The target was a transcription regulator PadR N-terminal domain-containing protein from the Asgard group.

Target sequence: MTSKADKEYDRWSKEVKRGAVTLAILALLERETAYGYEVVKRLEDMTSFLALEQGTVYPLLRRLEKRGLLVSEWNYEDKTKPKKYYRITDEGTDALAMMNKTWAELSKEMNTILFGDDQK

Starting minibinder sequence: MTEKELREILESLNALADRLINVEGKSADEVVEIVVENKLNGYIKGVKLSDEQKGMIADFQQLLMYKLMLAAAQ

Every structure and every verdict on binding here came from computation rather than experiment.

The first design made the substitutions V36I and G55K in the starting binder and came out level with it in the prediction. Isoleucine at binder position 36 lay against target G55 and P59, as valine had. The new lysine rested on target Y37, which glycine had only grazed, while binder Q62 lost contact with target K83. The starting binder remained the reference, the best design so far and the basis for the next.

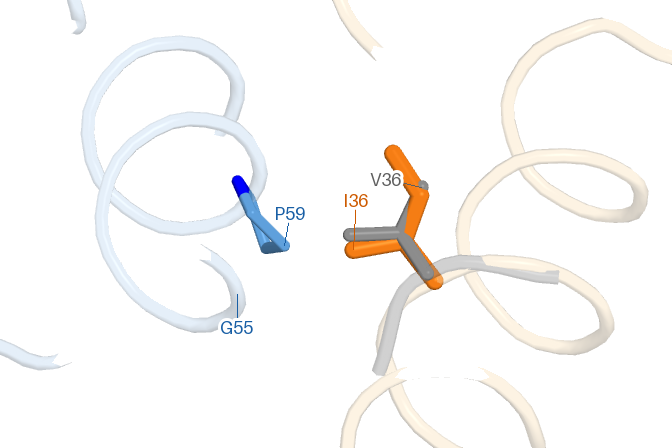
Binder V36I beside target G55 and P59, with the old side chain gray, the new one orange and target residues blue. Here and below, any dashes link polar atoms that lie close in one sampled model; the discussion ignores those that don't recur across predictions.

L49R with Y66M came out ahead in the prediction and became the reference. In a binder loop, L49 had made no steady contact, whereas arginine formed a salt bridge with target E53, which lost its hydrogen bond to the binder's G46 backbone. M66 kept tyrosine's contacts with target W74, Y76 and P82. The new charge pair was a plausible cause, but the substitutions were not tested separately.

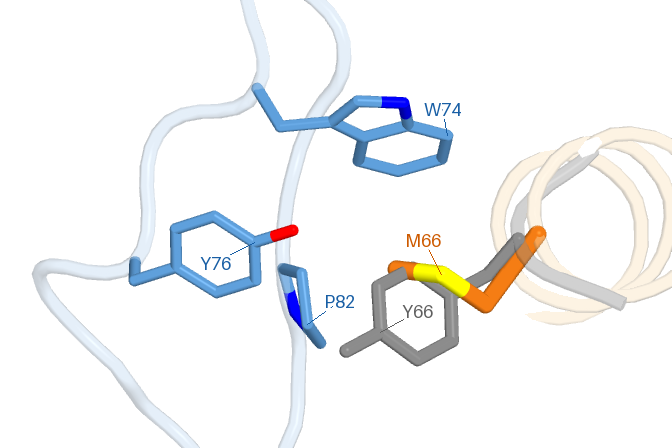
Binder Y66M beside target W74, Y76 and P82.

Pairing L16E with M66Y left the prediction about unchanged, and neither was kept. Position 16, in the binder's first helix, had no steady target contact with either side chain. The restored tyrosine met target W74, Y76 and P82 just as methionine had, hinting that the earlier gain owed more to R49.

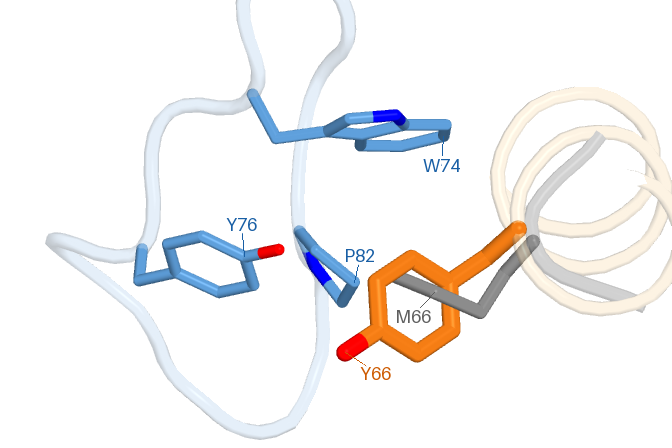
Binder M66Y beside target W74, Y76 and P82.

The design carrying K54Q and M66F tied with the reference, which stood. In the binder's third helix, glutamine exchanged lysine's salt bridge to target E44 for a hydrogen bond to target K41, keeping the contacts with target Y37 and Q54. Phenylalanine covered the same target residues as methionine, although binder M65 lost touch with target Y58.

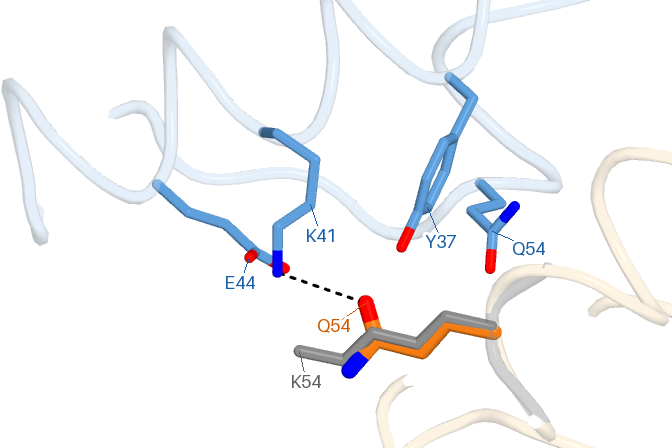
Binder K54Q among target Y37, K41, E44 and Q54.

Q61W alone put the next design ahead in the prediction, making it the reference. Glutamine had hydrogen-bonded to the backbone of target Q54, whereas tryptophan lay against target Y58, P59 and R62. Its broad ring probably suited a surface built from an aromatic ring, a proline and an arginine's long side chain. Binder M65 also shifted from target Y58 to R62, and binder D51 gained a backbone hydrogen bond to target Y37.

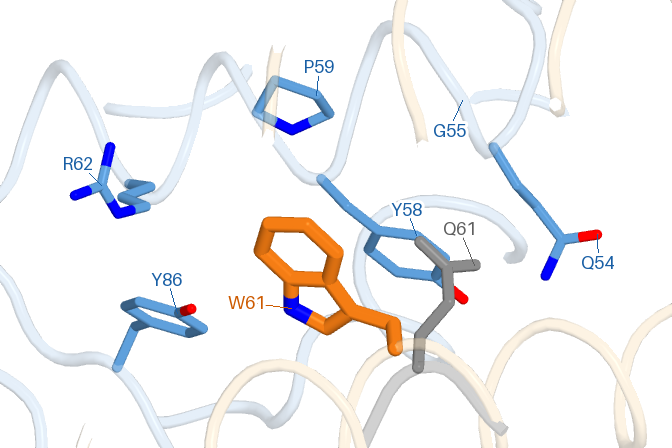
Binder Q61W among target Q54, Y58, P59, R62 and Y86.

K54T came out even in the prediction and was not carried forward. Threonine preserved the packing against target Y37 and Q54 and the backbone hydrogen bond to the latter, but lost the salt bridge to target E44. Binder D51 traded its bond to target Y37 for a salt bridge with target K41. Either the E44 pairing mattered little or the new one compensated.

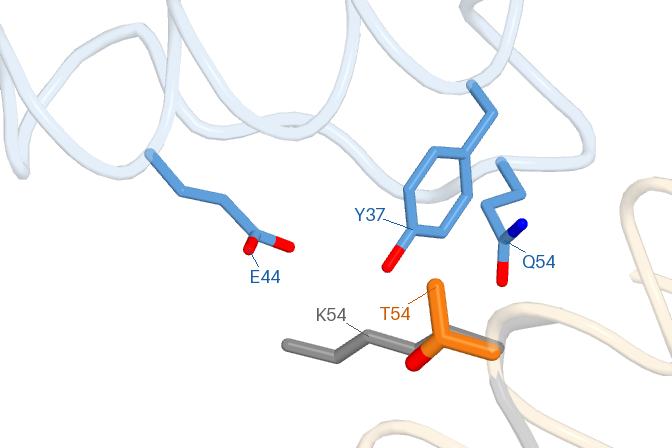
Binder K54T beside target Y37, E44 and Q54.

With M66I, the prediction hardly moved, and the reference kept methionine. Both side chains touched target W74 and P82, though binder M65 lost its contact with target K84. This patch appeared to accept hydrophobic side chains of quite different shapes.

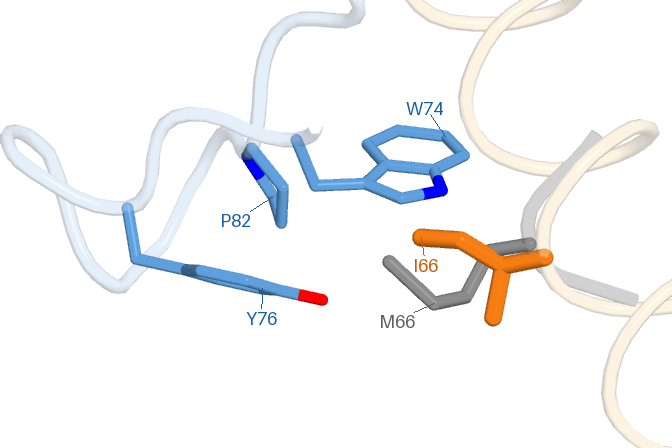
Binder M66I beside target W74, Y76 and P82.

Together, K54A and A58N came out behind in the prediction and were dropped. Alanine at 54 gave up the salt bridge to target E44 and the packing against target Q54. Binder A58 had sat against target Y37, while asparagine instead met target Y35 and hydrogen-bonded to target Y58. Binder D51 lost its bond to target Y37 too. Since K54 had been replaceable before, position 58 was the likelier cause, though this design did not isolate it.

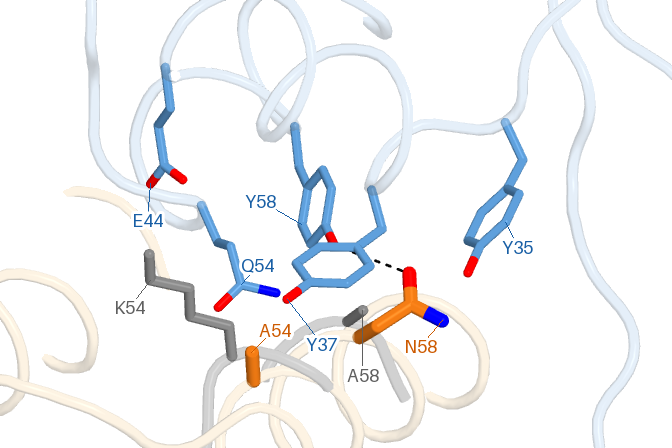
Binder A58N and K54A among target Y35, Y37, E44, Q54 and Y58.

D29Q, in the binder's second helix, fell behind the reference in the prediction. Aspartate had formed salt bridges with target R62 and K66, but neutral glutamine managed only a hydrogen bond to R62. Binder M65 also lost contact with target R62 and K84. These basic residues on the target helix seemed to call for a negative partner, and D29 stayed.

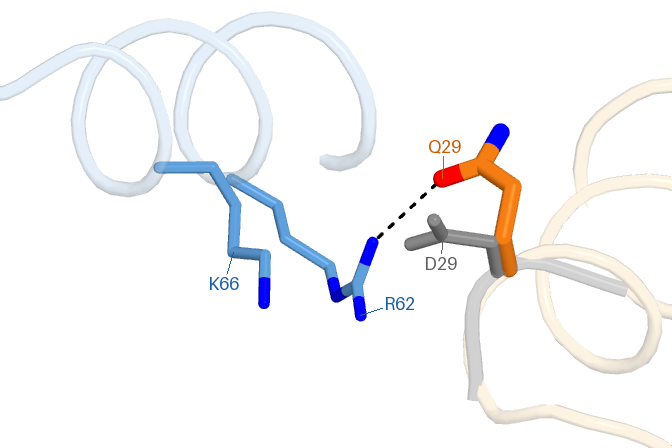
Binder D29Q beside target R62 and K66.

The prediction placed E37H behind as well. Glutamate had lain against target P59 and formed a salt bridge with target R63, whereas histidine merely brushed target G55. Binder N41 also lost its hydrogen bond to that glycine's backbone. Shorter and mostly uncharged, histidine probably could not replace glutamate's reach or charge, so E37 was retained.

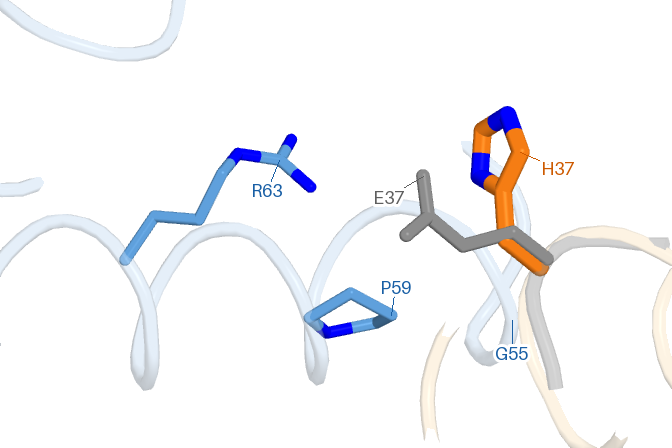
Binder E37H near target G55, P59 and R63.

Combining A58W with Q62F left the design far behind in the prediction, and both were discarded. Tryptophan met target G36, Y58 and K84 in place of Y37. Phenylalanine reached target W74 but gave up glutamine's contact with target Y35 and its hydrogen bond to the target's K84 backbone. Binder M65 came away from target W74 and K84, and binder D51 lost its bond to target Y37. Two bulky rings a helical turn apart may have crowded this face.

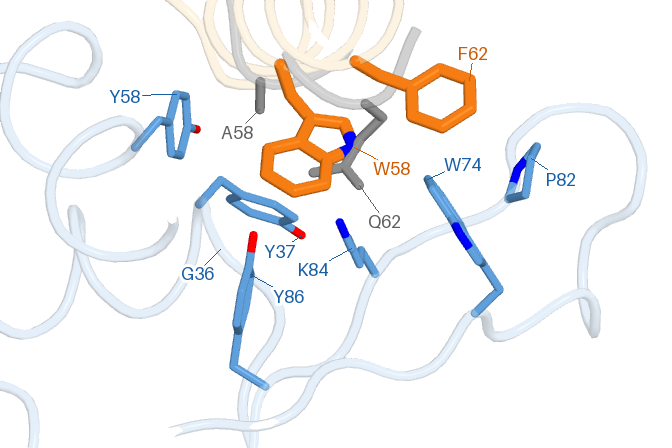
Binder A58W and Q62F among target G36, Y37, Y58, W74 and K84.

I57N came out far behind in the prediction and was set aside. Isoleucine had rested against target Q54. The variant could not be placed on the target with confidence, so there were no reliable new contacts to explain the result. A polar side chain may have disturbed hydrophobic packing at the interface or within the binder.

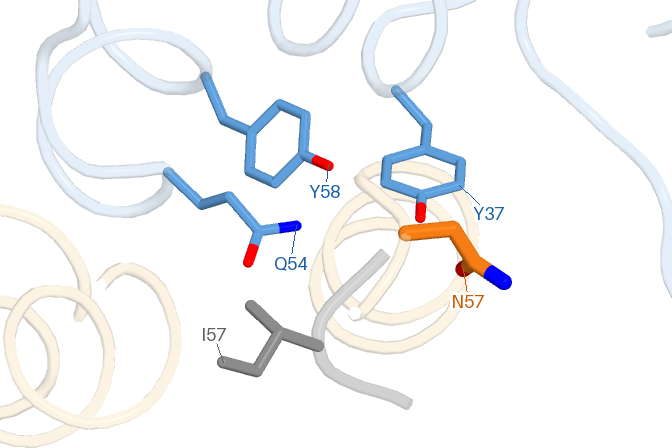
Binder I57N, laid onto the reference's pose, near target Y37, Q54 and Y58.

A design with L40F and A58T finished behind in the prediction, leaving the reference unchanged. Phenylalanine settled against target G55, which leucine had scarcely reached. Threonine kept contact with target Y37, added Y35 and hydrogen-bonded to target Q54 and Y58. However, hydrogen bonds from binder N41 to target T56 and from binder D51 to target Y37 disappeared. Those losses may have outweighed the additions, though neither substitution could be blamed alone.

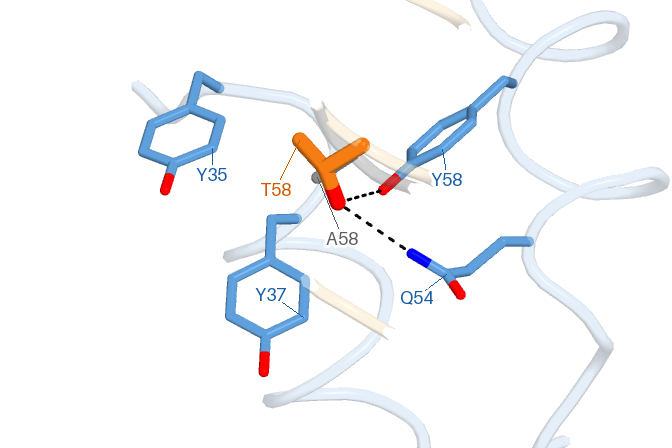
Binder A58T among target Y35, Y37, Q54 and Y58.

Q62D moved ahead in the prediction and was adopted into the reference. Glutamine had touched target Y35 and hydrogen-bonded to the target's K84 backbone. Aspartate lay against target W74 and K83 instead, and binder W61 gained a hydrogen bond to target Y86. A short acidic side chain plausibly suited this lysine-rich stretch of the target, although it formed no salt bridge in the model.

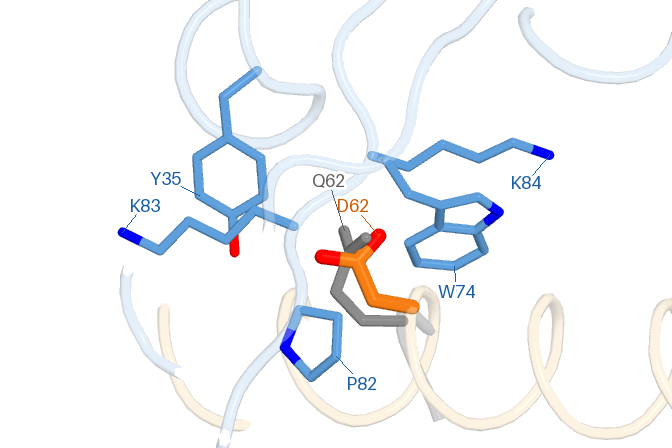
Binder Q62D among target Y35, W74, P82, K83 and K84.

D59E plus D62Y landed far behind in the prediction, so both aspartates stayed. In the reference, binder D59 had formed a salt bridge with target K81, and binder D62 had contacted target W74 and K83. The variant's placement was too uncertain to interpret. Both designs with an aromatic residue at 62 had now fared very poorly, suggesting limited room, but each carried a second substitution.

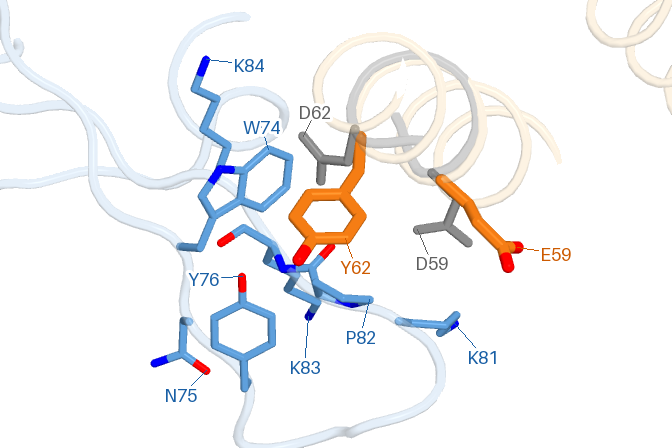
Binder D62Y and D59E, laid onto the reference's pose, near target W74, K81, P82 and K83.

V36L and L40I together came out behind in the prediction and were not kept. Position 36 still lay against target G55 and P59, and position 40 still only skimmed that glycine. Elsewhere, binder W61 lost contact with target P59 and binder G46 lost its backbone bond to target E53, while binder I44 and R49 gained contacts with target E53 and Q54, respectively. The altered side-chain shapes may have shifted how the binder sat.

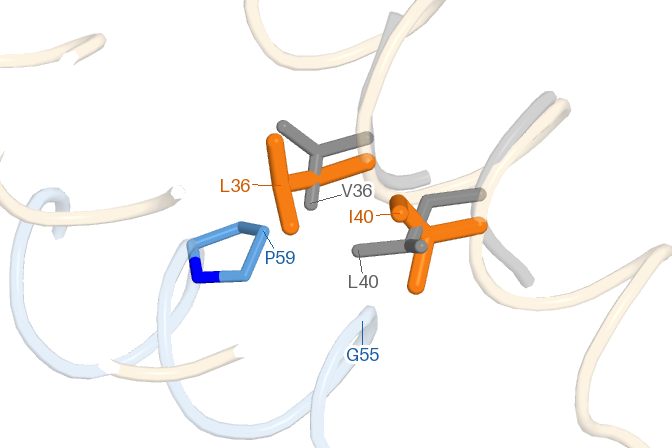
Binder V36L and L40I beside target G55 and P59.

With A58D and M66Y, the design trailed in the prediction, and the reference held. Aspartate added contacts with target Y35 and Y58, hydrogen bonds to Y58 and the target's Y37 backbone, and a salt bridge with target K83. Tyrosine at 66 kept target W74 but lost P82. The contacts did not readily explain the decline. Because tyrosine had been tolerated earlier, one possibility was that stripping water from a charged group at 58 cost more than its new bonds repaid.

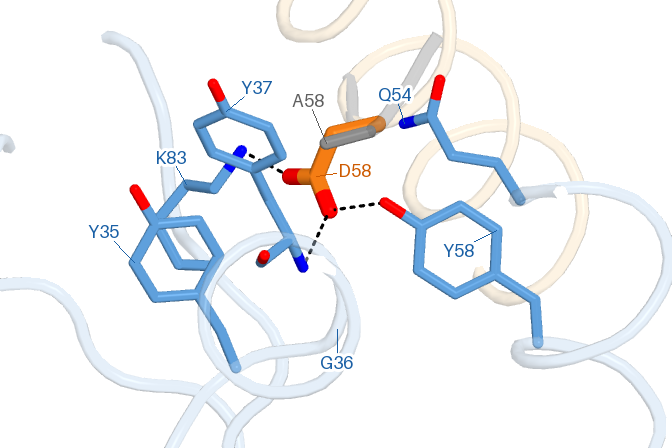
Binder A58D among target Y35, Y37, Y58 and K83.

V36Q put the design far behind in the prediction and was rejected. Valine had rested on target G55 and P59, while glutamine kept P59 and hydrogen-bonded to the glycine's backbone. Binder N41 lost its own bond to that backbone, and binder E37 lost both its contact with target P59 and its salt bridge with target R63. The longer, polar side chain apparently made its bond at its neighbors' expense.

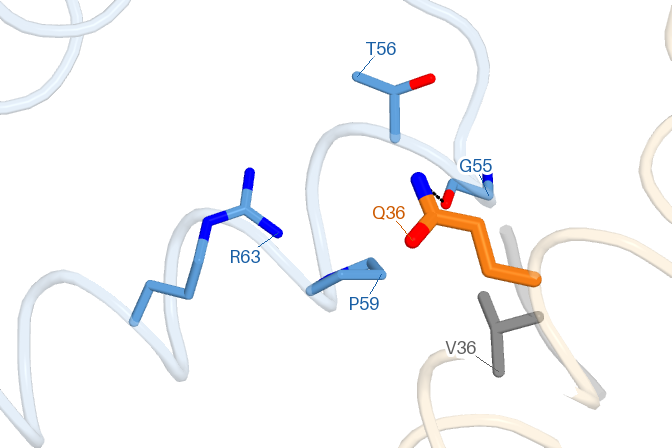
Binder V36Q among target G55, T56, P59 and R63.

The best design overall carried L49R, Q61W, Q62D and Y66M. It came out far ahead of the starting binder in the prediction, with a confidently modelled interface.

Final sequence: MTEKELREILESLNALADRLINVEGKSADEVVEIVVENKLNGYIKGVKRSDEQKGMIADFWDLLMMKLMLAAAQ

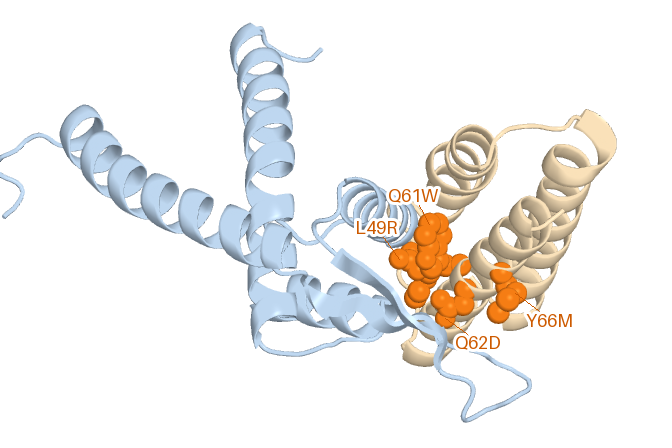
The whole final complex, with the target pale blue, the binder pale orange and side chains that differ from the start as orange spheres.

Against the target's helical surface, the predictions favored a binder with tryptophan at 61, covering target Y58, P59 and R62, a compact, branched hydrophobic residue at 36, either valine or isoleucine, and isoleucine retained at 57. Around these they favored complementary charges: binder D29 facing target R62 and K66, binder E37 facing target R63, binder D62 beside target K83, and probably binder R49 facing target E53. Binder D59 paired with target K81, and binder M65 and M69 covered target W74, but none was tested alone. Binder position 66 accepted several hydrophobic side chains, and 54 accepted lysine, glutamine or threonine.

The predictions argued against removing the acids at binder positions 29 and 37 or placing polar amides at 36 and 57. On the weaker evidence of paired substitutions, they also disfavored aromatic rings at 62 and residues larger than alanine at 58, even where these added hydrogen bonds.